Interviewer: The target is a general stress protein from Bacillaceae, with this sequence: MKQIHSIEEFNSILEEKSPAFLLKHSTTCPVSQAAYEEYESFTSSNSSVPAYFLTVQDARPVSNHVAEEYHIKHESPQAILFLNKDVVWHASHWKITEDSLAKAVSENS

The starting nanobody, numbered sequentially rather than by an antibody scheme, is: QLQLVESGGGLVQAGGSMRLSCAASRNDDLVYVGWHRQAPGKQRELVAKILSGYTSYADSVKGRFTISRDNTKNTVYLQMNSLKVEDTAVYYCAAAGDDDYGGYWGQGTQVTVSS

Predicted complex (target, then binder):
């Protein structure tokens, strides 16, 4: 999975990839580190959907842009599945698991 | 407010064992407890967790480390066996309640594994 740092990178991903995952990760909280490990584990064993992440500490403008543009409440950790430039699924906090990520793909792909 | 205090770290030879303890100021609504570690020059990583009763481990420690909790003592443990030099790190206890989405860290305890 690949880290993104700018709105331009985010927009390019949505132009070029469908479906795609984004994780909003907070490097300062244990719940977010646990979610990051679930996300990394799932995406390393399932490469059918390109996976990206940002850290809120590094890329707050991207995090805010996603919340504003797609009308989803900002949370961290937050996993989001995009399909054809639209949000089709999201989950936050301890609801981010390998199992929930797998279900999101199967139900929306 | 949740307070977490780690103890039990120190120096140990490779192949040895060590048990870390984490005293929590409460335990009755903690849905997440975990051990994380940060080696020199590396990012903090999850080692072991209990989430809503489900236990899991990082691949690098499976079969060697065991997380447990004792609710009568408000304590979370990490039993570390067959220690390797690569296990050298500061170990942090972490916990979160059902309505606490960020979680809390302890202060950390150093574990040093010598060859």

Designer: All the structures and binding effects discussed here are computed predictions, and none is measured.

Interviewer: What happens with Tyr54Arg, in the binder's CDR2?

Designer: The starting design has no reliable pose, so Tyr54's contacts are unknown. The variant ranks better and becomes the template, the running best on which edits are made. Arg54 forms salt bridges with target Glu38 and Glu98. A positive charge may suit these acidic helix residues, though removing the tyrosine could also be what helps.

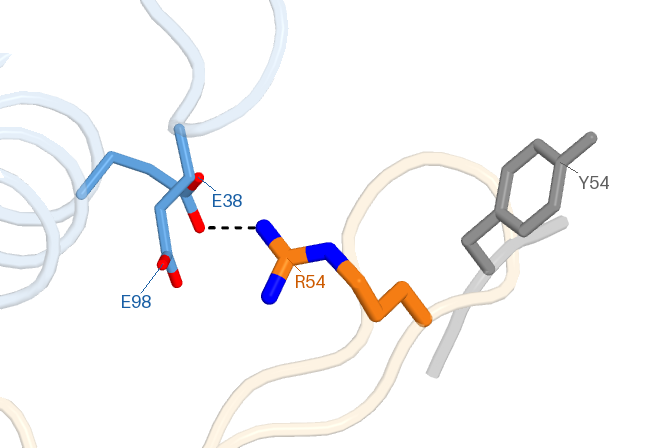
Tyr54Arg is shown with the old side chain in gray, the new one in orange, and target Glu38 and Glu98 in blue. In every panel, a dashed line is a polar contact in that particular model; the discussion ignores those that don't recur across predictions.

Interviewer: In CDR3, Tyr104 only grazes target Pro30. What about Tyr104Ile?

Designer: It is predicted to be neutral, so the template stays. Ile104 grazes Pro30 too. Binder Arg54 loses its salt bridge to target Glu38, which suggests that this bridge is dispensable.

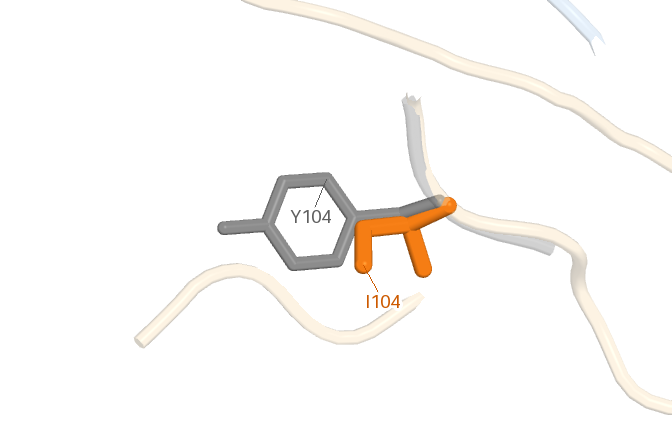
Tyr104Ile is shown, with no target residue near enough to draw.

Interviewer: Tyr32, in CDR1, rests against target Ala34 and Trp94. How does Tyr32Trp fare?

Designer: It ranks worse and is dropped. The binder can no longer be placed reliably, perhaps because the larger ring does not fit the space that tyrosine fills.

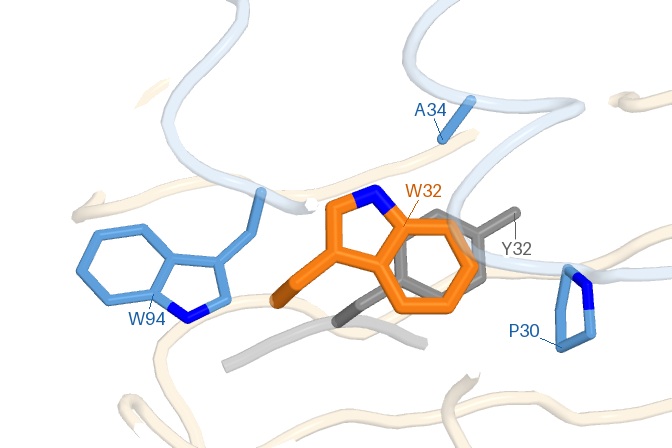
Tyr32Trp is shown with target Pro30, Ala34 and Trp94.

Interviewer: What about Ala94Val and Tyr101His together, in CDR3?

Designer: Binder Ala94 lies against target Pro30, and Tyr101 against target His93. The predicted effect is negative, and neither edit is kept. There is no dependable pose to interpret. Valine might crowd Pro30, or histidine might pack less well, but the two effects cannot be separated.

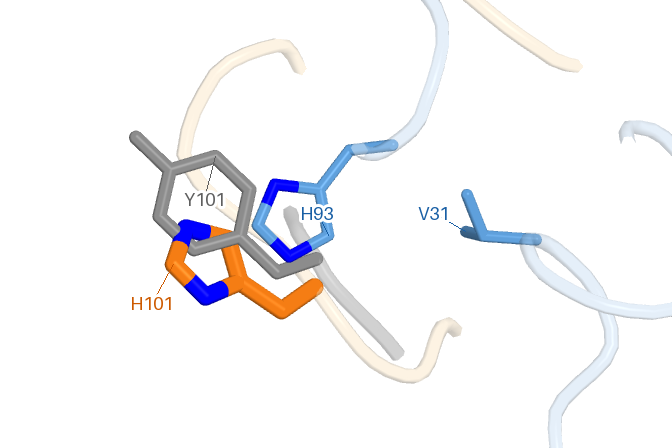
Tyr101His is shown with target Val31 and His93.

Interviewer: Ser52, in CDR2, has no consistent contact with the target. What does Ser52Leu do?

Designer: The modelled interaction gets stronger, and the edit joins the template. Leu52 reaches Trp94 in a target loop. Replacing a small polar side chain with a larger hydrophobic one probably buries more of that aromatic ring.

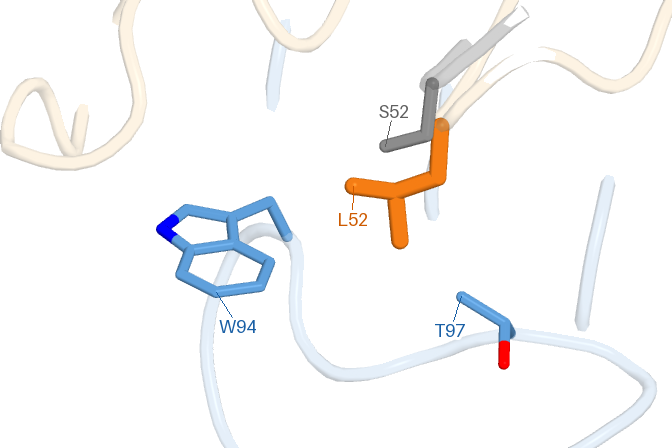
Ser52Leu is shown with target Trp94 and Thr97.

Interviewer: And Lys49Arg, also in CDR2?

Designer: Lys49 lies against target Ala34 and Glu38 and forms a salt bridge with the latter. The variant ranks far worse, has no reliable pose and is discarded. Since the charge is preserved, the likely problem is shape: arginine's broad, flat tip may not fit where lysine meets the helix.

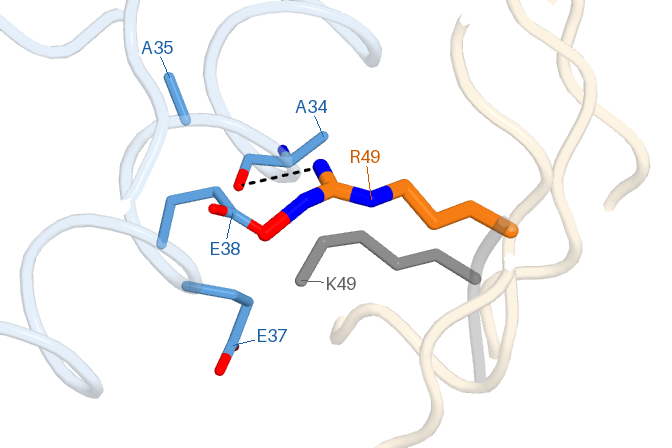
Lys49Arg is shown with target Ala34, Ala35, Glu37 and Glu38.

Interviewer: What comes of pairing Tyr101Pro with Gly102Glu in CDR3?

Designer: Tyr101 contacts target His93, while Gly102 makes a backbone-to-backbone hydrogen bond with target Val31. The pair is predicted to improve binding, and both edits enter the template. Pro101 still meets His93, and Glu102 keeps the hydrogen bond while adding contact with target Cys29. A backbone hydrogen bond between binder Asp98 and target Trp94 is lost. Proline may stiffen the loop and glutamate may add useful packing, but neither can be credited alone.

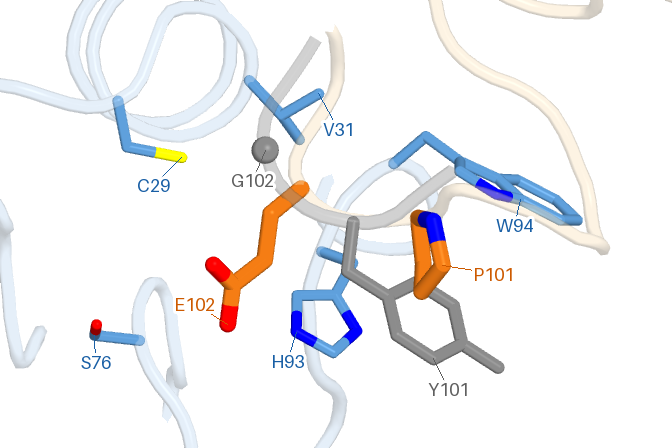
Tyr101Pro and Gly102Glu are shown with target Cys29, Val31, Ser76, His93 and Trp94.

Interviewer: Leu51, in CDR2, nestles against target Glu38, Trp94 and Thr97. How does Leu51Val compare?

Designer: It is predicted to impair binding, so leucine stays. Val51 reaches only Trp94, and the interface shifts. Binder Tyr32 gains contact with target Val31, and binder Arg44 and Leu46 gain backbone hydrogen bonds to target Gln33 and Glu37, respectively. However, Leu46 stops packing against Glu37, and binder Lys49 loses its salt bridge to Glu37 and its packing against Glu38. Leucine's extra reach seems to help seat the binder.

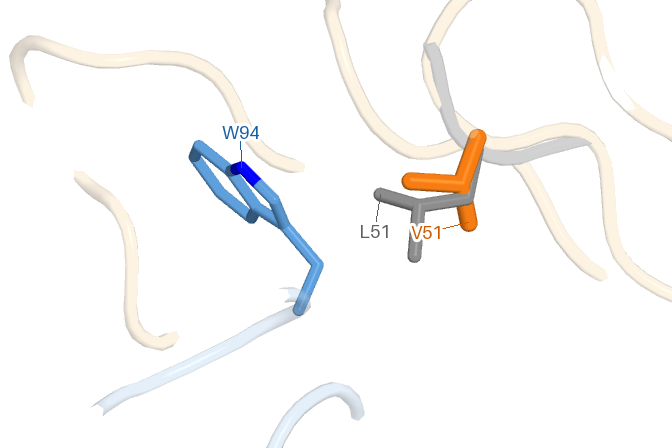
Leu51Val is shown with target Trp94, the old binder laid onto the new pose.

Interviewer: In CDR3, Pro101 sits against target His93. What about Pro101Gln?

Designer: The modelled interaction gets weaker, and the edit is dropped. Gln101 still contacts His93. Binder Tyr32 and Ala96 gain contact with target Trp94, but Leu52 comes away from that ring and binder Leu51 leaves target Thr97. A more flexible CDR3 may change how CDR2 sits.

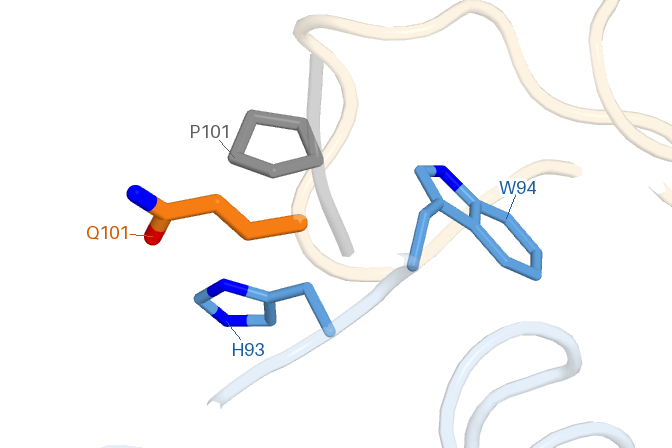
Pro101Gln is shown with target His93 and Trp94.

Interviewer: And Pro101Ser, at that same contact with His93?

Designer: It is predicted to be strongly deleterious, so proline remains. Ser101 also touches His93, and binder Leu51 again loses target Thr97. So small a change in contacts hardly explains the size of the drop, but both polar replacements point to a role for proline's rigid, nonpolar ring.

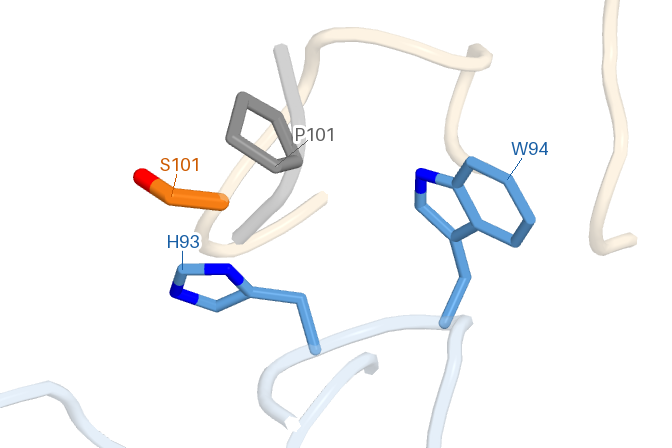
Pro101Ser is shown with target His93 and Trp94.

Interviewer: Ser56, in CDR2, just brushes target Glu37 and Glu38. What does Ser56Ile do?

Designer: It ranks far worse and is not kept. Ile56 brushes only Glu38. Binder Lys49 loses its Glu37 salt bridge and its Glu38 packing, and binder Leu46 trades packing against Glu37 for a backbone hydrogen bond. Binder Asp98 and Pro101 gain contact with target Trp94, apparently without compensating. A branched hydrophobic group beside the acidic patch may disturb the fit around Lys49.

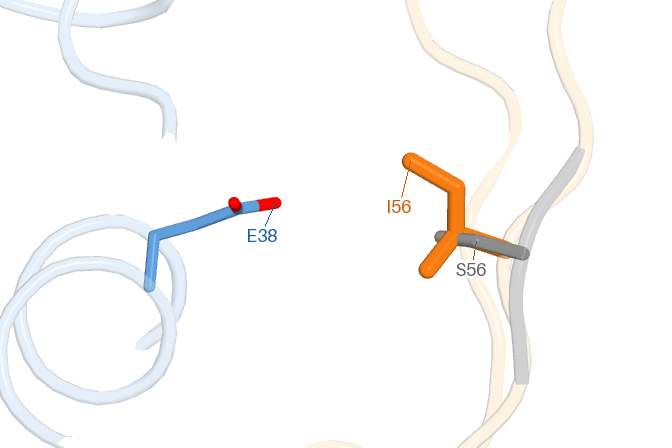
Ser56Ile is shown with target Glu38, the old binder laid onto the new pose.

Interviewer: What about Gly97Leu in CDR3, where the glycine skims target Trp94?

Designer: The ranking hardly moves, and the template stays. Leu97 also just skims Trp94, while binder Glu102 loses contact with target Cys29. Hydrophobic bulk probably offers little here because it does not settle onto the ring.

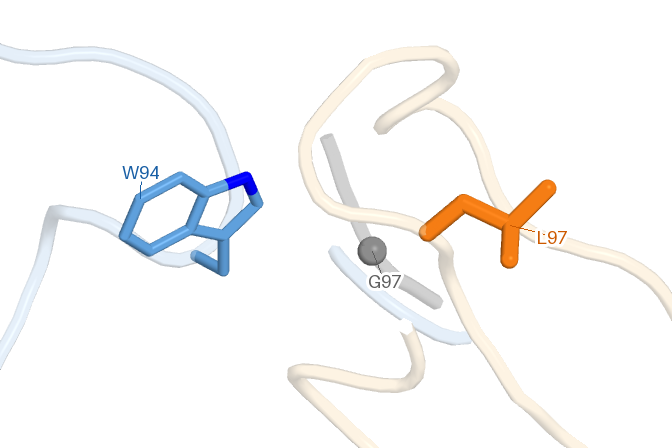
Gly97Leu is shown with target Trp94.

Interviewer: Glu102Lys reverses a charge in CDR3. How does it fare?

Designer: Glu102 contacts target Cys29 and shares a backbone hydrogen bond with target Val31. The predicted effect is neutral, so glutamate is retained. Lys102 gives up both contacts and leans on target His93 instead. The sign of the charge seems unimportant here.

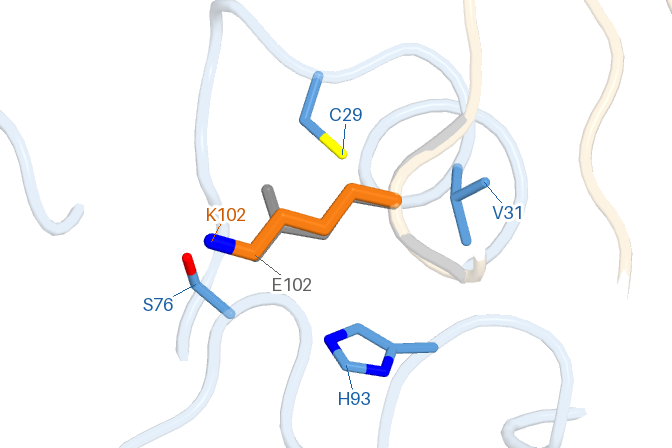
Glu102Lys is shown with target Cys29, Val31, Ser76 and His93.

Interviewer: Its neighbour Gly103 lightly touches target Pro30 and Val31. What happens with Gly103Arg?

Designer: The modelled interaction gets much weaker, and the edit is rejected. No trustworthy pose emerges. There may be no room for a long side chain, or the loop may need a backbone shape that glycine adopts more easily.

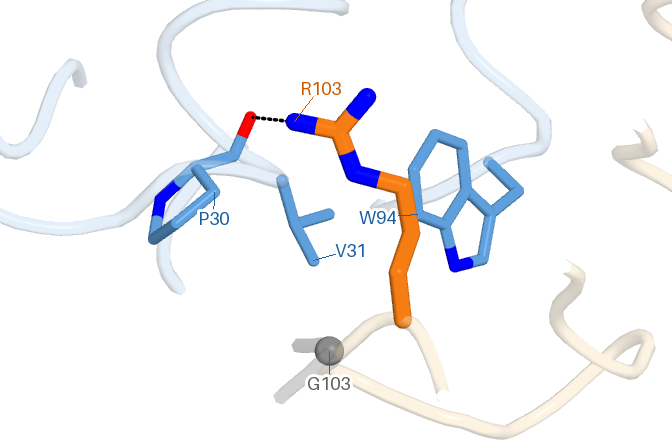
Gly103Arg is shown with target Pro30, Val31 and Trp94.

Interviewer: And Asp98Glu, in CDR3, where the aspartate only grazes target Trp94?

Designer: It is predicted to be beneficial, and this variant becomes the template. Binder Glu98 now lies against Trp94, although binder Glu102 loses contact with target Cys29. With the charge unchanged, the extra methylene probably supplies the reach to meet the ring.

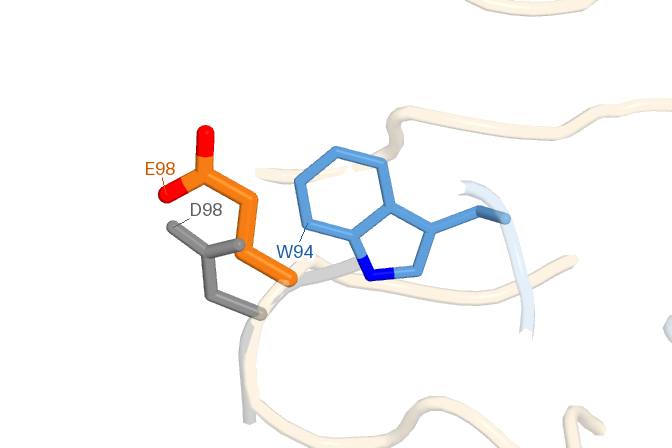
Asp98Glu is shown with target Trp94.

Interviewer: Back in CDR2, Arg54 forms salt bridges with target Glu38 and Glu98. What does Arg54His do?

Designer: It ranks about the same, so arginine stays. His54 makes no consistent target contact, and the contacts do not explain why that costs nothing. The earlier gain at this position may owe more to losing tyrosine than to forming salt bridges.

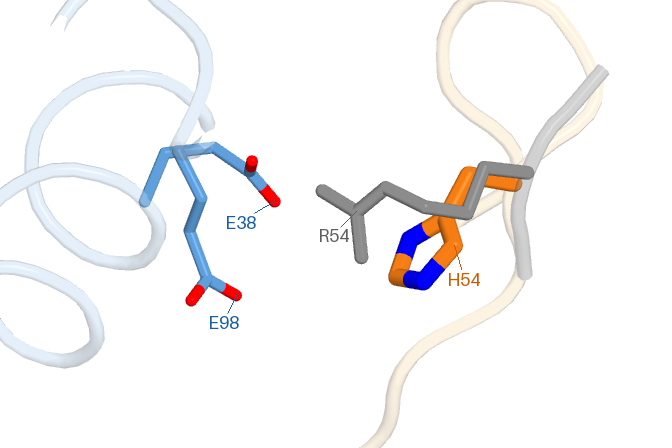
Arg54His is shown with target Glu38 and Glu98.

Interviewer: What about Tyr104Phe, at CDR3's glancing contact with target Pro30?

Designer: Predicted binding is essentially unchanged, and the edit is not adopted. Phe104 makes the same marginal contact. Taken with the isoleucine variant, this suggests that neither the hydroxyl nor the aromatic ring is needed.

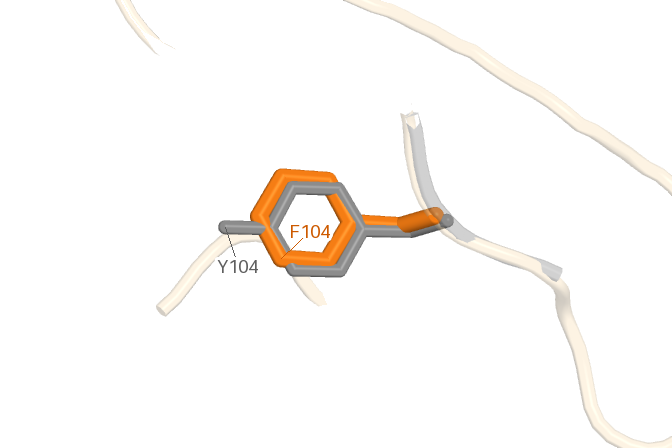
Tyr104Phe is shown, with no target residue near enough to draw.

Interviewer: And Gly97Ala, where CDR3 skims target Trp94?

Designer: It is predicted to be neutral, leaving the template as it is. Ala97 scarcely meets the ring. Like leucine, it appears to be tolerated without adding useful packing.

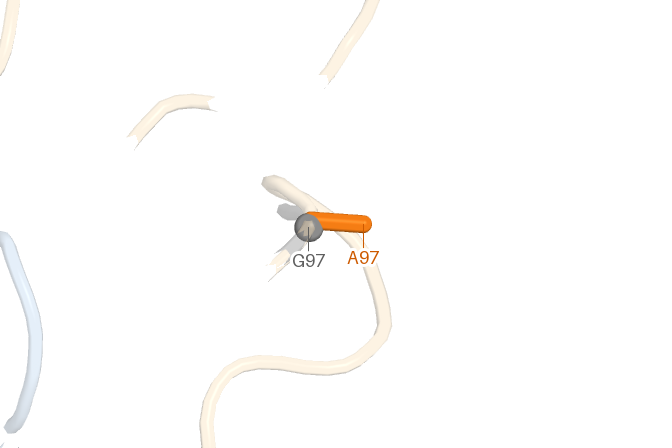
Gly97Ala is shown, with no target residue near enough to draw.

Interviewer: Which design is best overall?

Designer: The one carrying Ser52Leu, Tyr54Arg, Asp98Glu, Tyr101Pro and Gly102Glu. It ranks far better than the start, and its interface is predicted with confidence. Its sequence is: QLQLVESGGGLVQAGGSMRLSCAASRNDDLVYVGWHRQAPGKQRELVAKILLGRTSYADSVKGRFTISRDNTKNTVYLQMNSLKVEDTAVYYCAAAGEDDPEGYWGQGTQVTVSS

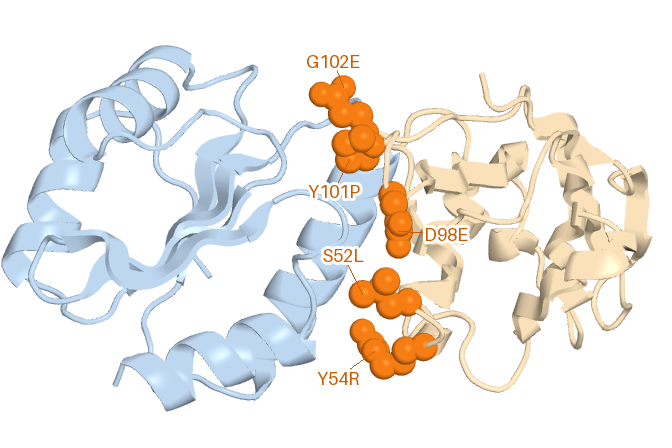
The whole final complex is shown with the target in pale blue, the binder in pale orange, and side chains that differ from the start as orange spheres.

Interviewer: So what does this target want from a binder?

Designer: The predictions favor covering target Trp94 with side chains long enough to reach it: leucines at binder positions 51 and 52 and glutamate at 98, alongside binder Val31. Against target His93, they prefer proline at binder position 101 to glutamine or serine.

On the acidic helix, they favor binder Lys49, which pairs with target Glu37 and Glu38. It is flanked by binder Leu46 on Glu37 and binder Tyr32 on target Ala34. Target Pro30 is covered by binder Ala94 and the framework residues His36 and Trp105, which also hydrogen bond to target Gln33 and the backbone of target Thr28, respectively.

There is more freedom at binder positions 97, 102 and 104, and either arginine or histidine serves at 54. The predictions argue against enlarging binder Tyr32 to tryptophan or shortening Leu51 to valine, and most strongly against arginine at 49 or 103, isoleucine at 56 and serine at 101.